Scientist: The target is RNA polymerase sigma24 factor, or possibly one domain of it: MRSEREYVEYVQARMPWLRRLAYRLCGQWSAADDLVQECLVALYRHWRKASAAESVDAYVRAVLIHAYLAERERSWTRRVRPVADVTGPPVTPLAGADHRVDLLDALTKLSRGQRAVLVLRYWEDLDVAQTAAALGCSTGTVKSQTSYAIAALRRLLPNYVPGGVDTP

The starting minibinder, with 84 residues, is: MSEAARELRREIKRRAREAIIEATSLEEFVEVALEMLEEVLSSNLSDDDRNRLIIIIAFYQEDFAAFQNGGSEDAYEYYKDGDD

Predicted structure:
Amino acid sequence: MRSEREYVEYVQARMPWLRRLAYRLCGQWSAADDLVQECLVALYRHWRKASAAESVDAYVRAVLIHAYLAERERSWTRRVRPVADVTGPPVTPLAGADHRVDLLDALTKLSRGQRAVLVLRYWEDLDVAQTAAALGCSTGTVKSQTSYAIAALRRLLPNYVPGGVDTP
Amino acid sequence: MSEAARELRREIKRRAREAIIEATSLEEFVEVALEMLEEVLSSNLSDDDRNRLIIIIAFYQEDFAAFQNGGSEDAYEYYKDGDD
Repeated sequence: MRSEREYVEYVQARMPWLRRLAYRLCGQWSAADDLVQECLVALYRHWRKASAAESVDAYVRAVLIHAYLAERERSWTRRVRPVADVTGPPVTPLAGADHRVDLLDALTKLSRGQRAVLVLRYWEDLDVAQTAAALGCSTGTVKSQTSYAIAALRRLLPNYVPGGVDTP
Repeated sequence: MSEAARELRREIKRRAREAIIEATSLEEFVEVALEMLEEVLSSNLSDDDRNRLIIIIAFYQEDFAAFQNGGSEDAYEYYKDGDD
């Protein structure tokens, strides 16, 4: 069927992008490949609608994000790295080696929604409105989740000023 | 984002991609990541711009950790021509 051929051609062209985006969301390749497969099944079932969208890529991105957020209950135990490995004095110099450990731990503490917001905003370079559309939420939610995620990261970098605003 | 911040972001992407592809050990990647963090933290950029760059570096650190833990050949293929 011509519609089915169009689906296959689209997927073949966009698979590298989908896999990289799924990996960014999941943080590991095996979970990312499972997510891509789930996305491709959903996309196949709705291909006529997807192919008629103003932006097929934006539609497919939203499908992938929805699948990611729907799987959060199966990924509930997300302790890939222990948070409490840093047990010594909490003194972190401006450029100390502990920054690496803190940053990796900070990412594992984000909710799946907070992580998705950061990925869409900063990795995919979507604006707030585009991010809200991909997540199926309000722009206010995008802004608040971004703020929460940044605050969480800042608390693990003692040399980093909370609030993000210099007073000249 | 200021032009200085955009230039530093491009540099961070280039260095991180190169390190993910070329580093043979966690220690090598950690050195690159710490150099990038020090440059960001000591910059004259606004706090908002610094926050964005720190987040980007954190994602690249996560990529390397995953690469070292079992995604080596597939990660290499995906990052040698990554989106710049």

What is the site like?

Colleague: The target's helices present hydrophobic residues, including L103, L107, L118, Y122, W123 and L153, alongside arginines such as R24, R115 and R154. Y23, W29 and a loop spanning H99 to D102 also contribute. Every structure and outcome here is a model's prediction, not a measurement. Each design is compared with the incumbent, the best so far. Mutations are in the binder, and the partners they touch are the target's.

Scientist: Take V30L with A75N. V30, in helix 2, rests against R100, while A75, in helix 4, only grazes W29. Would this pair be a step backward?

Colleague: No, a predicted step forward, and it becomes the incumbent. L30 has no lasting contact, but N75 lies against W29 and hydrogen-bonds to it. An amide suits tryptophan's ring NH, so N75 is the likelier contributor, though neither mutation is tested alone.

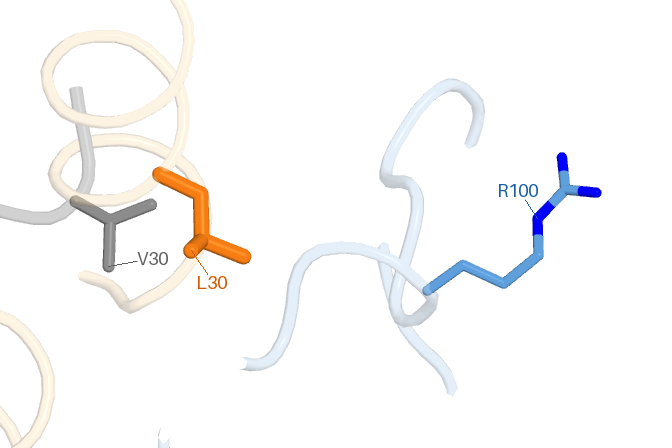
V30L near the target's R100, with the old side chain gray, the new one orange and target residues blue. Each close-up shows one of several predicted models, with close polar atoms joined by dashes; a bond that most other predictions lack is treated as absent in the text.

Scientist: Now R52Q and E62Q, in helix 3. R52 touches Y122, bonds to R121's backbone and pairs with D125. E62 forms salt bridges with R24 and R115 and lies against L104 and L107. Are these worth keeping?

Colleague: No, predicted binding declines, so the incumbent stays. Q52 hydrogen-bonds to D125 and Y122's backbone, and Q62 to R115 and Y23's backbone. Neutral amides probably cannot make up for the lost charge pairs.

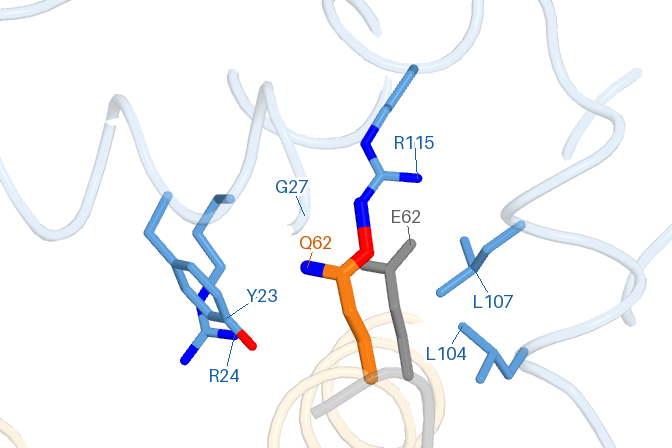
E62Q with the target's Y23, R24, G27, L104, L107 and R115.

Scientist: F59, in helix 3, nestles among R24, L107, V119 and W123, and its backbone bonds to R24. The backbone of D84, at the tail, bonds to R20. Are F59Q and D84V a help, a hindrance or neither?

Colleague: A large hindrance in the prediction, and both are dropped. No reliable bound arrangement emerges, so there are no new contacts to describe. I suspect the swap of an aromatic ring for a polar amide in a hydrophobic pocket, but D84V is not ruled out.

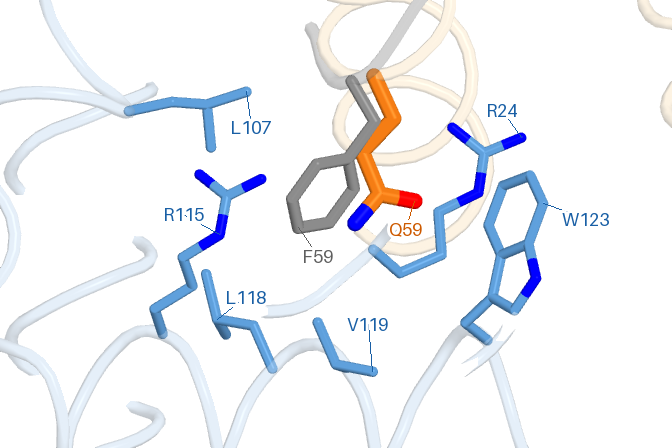
F59Q with the target's R24, L107, R115, L118, V119 and W123.

Scientist: What about I12V and L34N? I12, in helix 1, has no regular partner, and L34, in helix 2, touches V101. Gain or loss?

Colleague: A predicted gain, giving a new incumbent. V12 stays off the interface. N34 lies against R100 and V101 and hydrogen-bonds to V101's backbone, while the binder's L41 picks up P158. Loops often expose backbone groups that an amide can satisfy and leucine cannot, which may explain the gain.

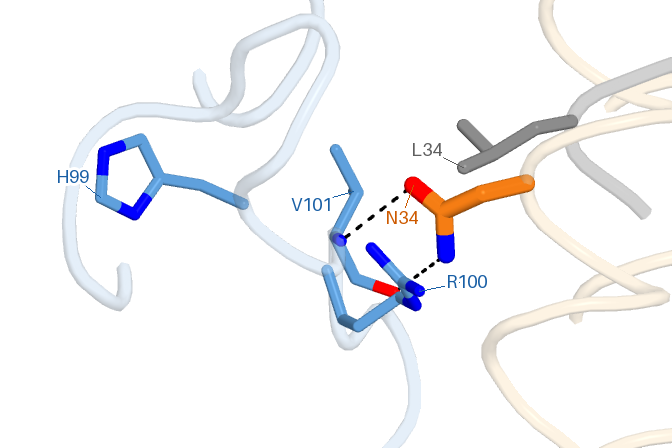
L34N beside the target's H99, R100 and V101.

Scientist: In helix 3, N51 touches I150 and hydrogen-bonds to R154, and A58 sits against L103 and L107. Would N51E with A58F set the binder back?

Colleague: Yes, predicted binding worsens sharply, and the incumbent holds. E51 forms a salt bridge with R154, but F58 meets L153 and L157 instead, and the binder shifts. Its N34 loses V101, and its L37 loses L103. The ring may be too bulky for alanine's place.

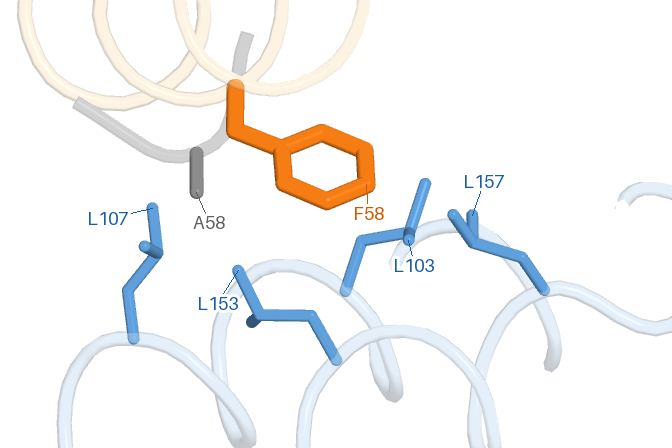
A58F among the target's L103, L107, L153 and L157.

Scientist: Suppose we adopt L30Q and A58K. L30 now touches D102, and A58 has its usual neighbors, L103 and L107. Would they be worth keeping?

Colleague: No, expected binding falls steeply. Q30 touches R100, and K58 reaches L103, L107 and L157. The binder moves, again losing its N34 and L37 contacts with V101 and L103. Lysine's length and charge probably both fit badly among leucines, though L30Q could contribute.

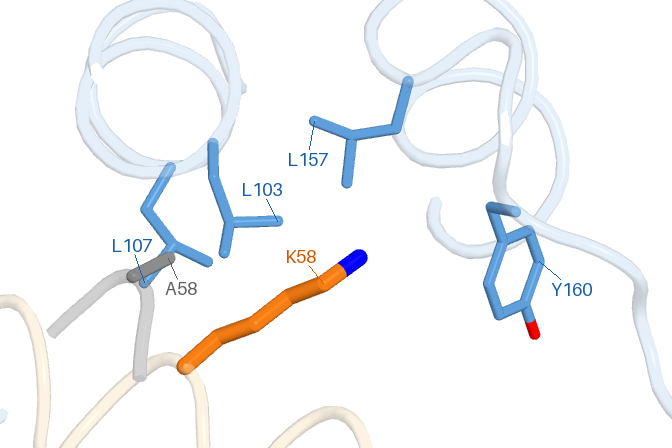
A58K with the target's L103, L107, L157 and Y160.

Scientist: D47 and A65, in helix 3, only brush V165 and L104, respectively. What is your verdict on D47Y with A65M?

Colleague: Neither help nor hindrance, as modelled, so the incumbent remains. Y47 lies against R154 and V165 and bonds to G164's backbone, while M65 settles on L104. The added contacts bring no evident benefit, perhaps because they are peripheral.

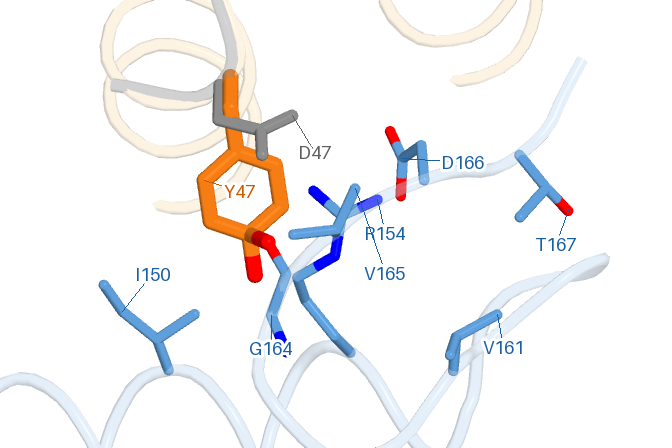
D47Y near the target's R154, G164 and V165.

Scientist: Consider N51Q with E62N. N51 contacts I150 and R154, while E62 pairs with R24 and R115 and touches L104 and L107. Is this variant a gain or a loss?

Colleague: A heavy predicted loss, so it is set aside. Q51 keeps only I150, and N62 only L104. The binder shifts, and its N34 and F59 lose their hydrogen bonds. Removing the negative charge at 62 is again a plausible cause, although both designs that lengthen residue 51 also fare badly.

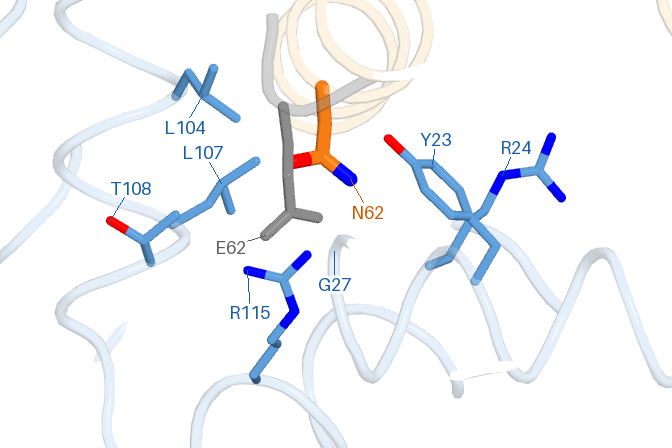
E62N with nearby target residues, including R24, L104, L107 and R115.

Scientist: Also in helix 3, D48 hydrogen-bonds to Y122, and R50 sits near the similarly charged R154. Would D48E with R50Y be a step backward?

Colleague: No, the prediction is more like standing still, and the incumbent stays. E48 pairs with R121, and Y50 finds no consistent partner. The binder's L41 loses P158, and its R52 loses the bond to R121's backbone. These losses may offset the new salt bridge and the relief from repulsion.

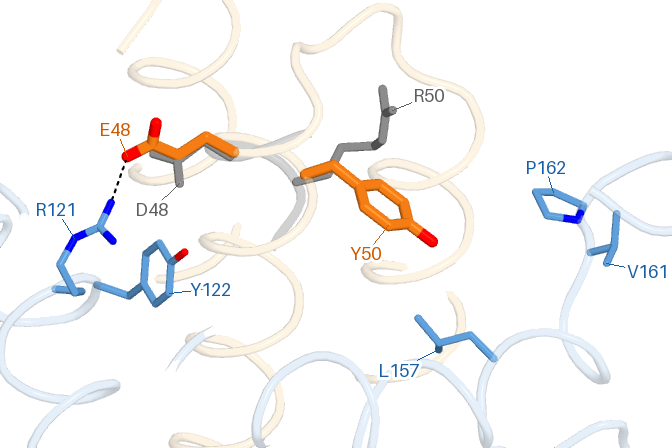
D48E and R50Y with the target's R121, Y122, L157, V161 and P162.

Scientist: Q61, in helix 3, hydrogen-bonds to D102 and to L103's backbone. G82, in the tail, has no stable contact. Would Q61Y and G82T be worth adopting?

Colleague: No, computed binding declines. Y61 bonds to the backbones of R100 and V101 and leans on R100, L103 and L104, while T82 just skims R20. The binder shifts, with its N34 leaving V101 and its L37 leaving L103. Tyrosine may crowd a loop that glutamine already fits.

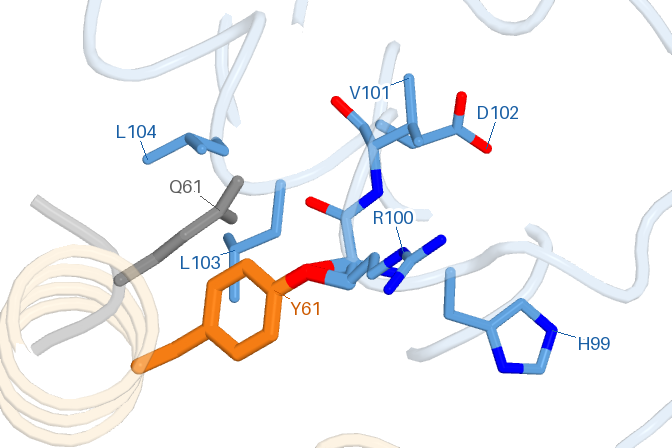
Q61Y beside the target's H99, R100, V101, D102, L103 and L104.

Scientist: Take I54L with A58W, both in helix 3. I54 rests on R154 and L157, and A58 on L103 and L107. Help, hindrance or neither?

Colleague: A major predicted hindrance, and neither is kept. L54 hardly reaches the old partners. W58 meets L103, L153 and L157, and the binder is displaced, with the same N34 and L37 losses. Each larger residue at 58 comes with another mutation, but the recurring pattern suggests a shortage of room.

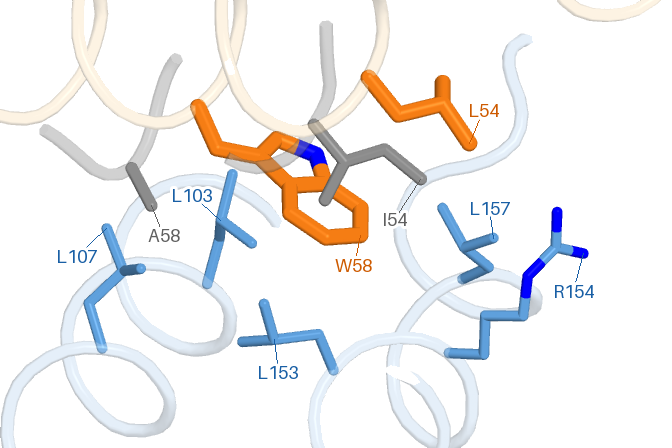
A58W and I54L with the target's L103, L107, L153, R154 and L157.

Scientist: E27, in helix 2, makes glancing contact with R100. I55, in helix 3, packs against L118, Y122, I150 and L153. Do E27S and I55A make a gain or a loss?

Colleague: A predicted gain, and this becomes the incumbent. S27 hydrogen-bonds to R100. A55 retains only Y122, but the binder's N51 now reaches Y122, and its I54 and A58 reach L153. A smaller side chain may let helix 3 sit closer, although the serine could also account for the improvement.

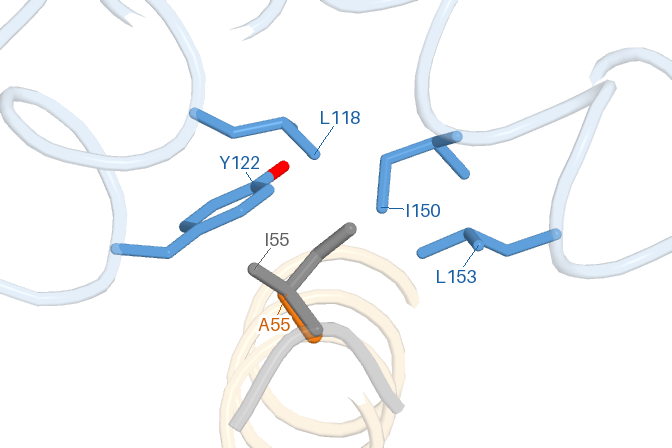
I55A with the target's L118, Y122, I150 and L153.

Scientist: Y76 and D81, in helix 4, have no persistent target contacts. Would Y76F with D81E be a step backward?

Colleague: No, predicted binding stays about level, so the incumbent stands. Neither new residue engages the target. Elsewhere, the binder's E31 pairs with R100, its A58 loses L153, and its N75 trades a hydrogen bond to W29 for one to R19. Conservative changes off the interface plausibly matter little.

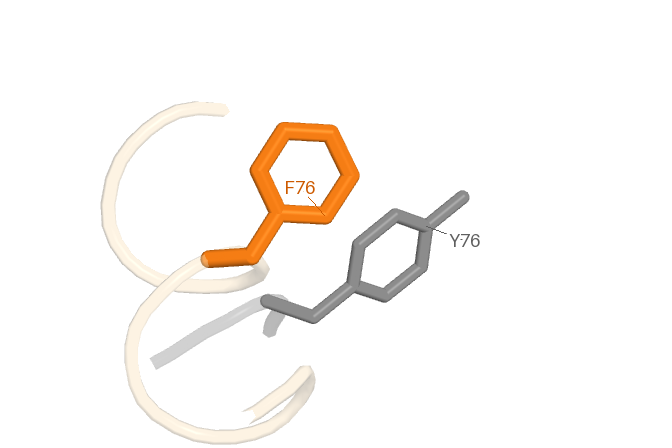
Y76F, with no target residue close enough to be drawn.

Scientist: R52 still engages Y122, D125 and R121's backbone, and N75 rests on W29 and bonds to it. Are R52K and N75D worth keeping?

Colleague: No, modelled binding declines. K52 keeps Y122 and the D125 salt bridge, but sits near R121's positive charge without the backbone bond. D75 loses W29, and the binder's R9 loses its pairing with D125. Arginine's branched tip and asparagine's neutral amide may each fit better, but their effects cannot be separated.

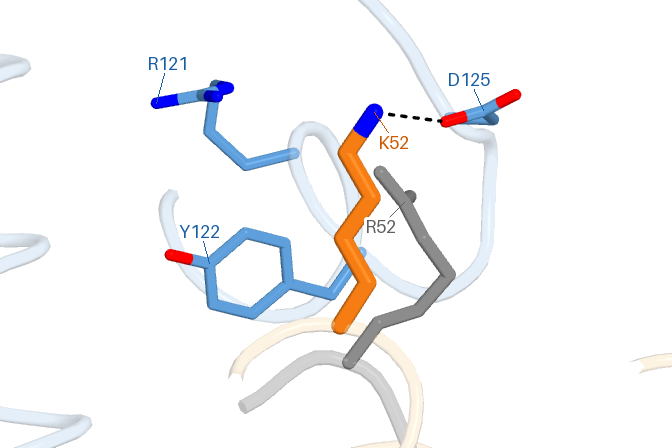
R52K with the target's R121, Y122 and D125.

Scientist: In the incumbent, E62 pairs with R115 and touches L104 and L107. D74, in helix 4, just brushes R19. How do you judge E62H with D74Y?

Colleague: A predicted hindrance, so neither is adopted. H62 touches Y23, G27, L104 and L107 but forms no salt bridge. Y74 lies against R19 and bonds to it, while the binder's F59 loses its backbone bond to R24. As with glutamine and asparagine, the missing negative charge at 62 is the likely problem.

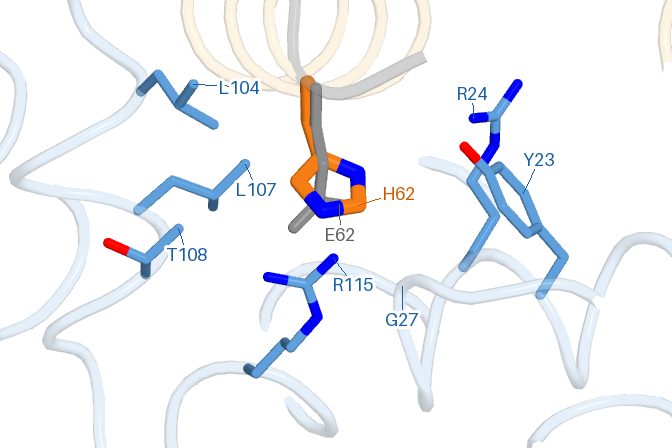
E62H with surrounding target residues, including Y23, G27, L104, L107 and R115.

Scientist: Which design is best overall?

Colleague: The one carrying I12V, E27S, V30L, L34N, I55A and A75N. It is predicted to bind far better than the start, with a confidently modelled interface: MSEAARELRREVKRRAREAIIEATSLSEFLEVANEMLEEVLSSNLSDDDRNRLIAIIAFYQEDFAAFQNGGSEDNYEYYKDGDD

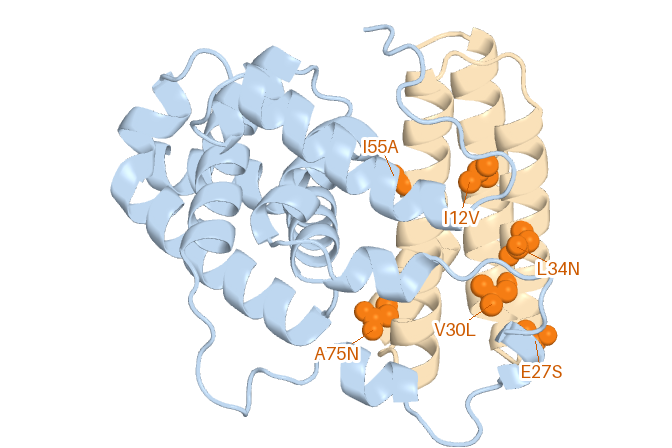
The whole final complex, with the target pale blue, the binder pale orange and side chains that differ from the start as orange spheres.

Scientist: So what does this target want from a binder?

Colleague: The predictions favor a close-fitting helix 3, with aromatic F59 against the target's L107, L118, V119 and W123, and small residues at 55 and 58. Around that core, they favor an acid at 62 for R115, arginine at 52 for D125, and asparagine at 51 near R154. Compact polar side chains at 27, 34 and 61 appear to suit the target's R100 to L103 stretch, and asparagine at 75 suits W29.

They disfavor bulk at 58, a polar residue at 59, tyrosine at 61 and loss of charge at 62, while extra peripheral contacts offer little. Since every design changes two residues, each preference for a single position remains an inference.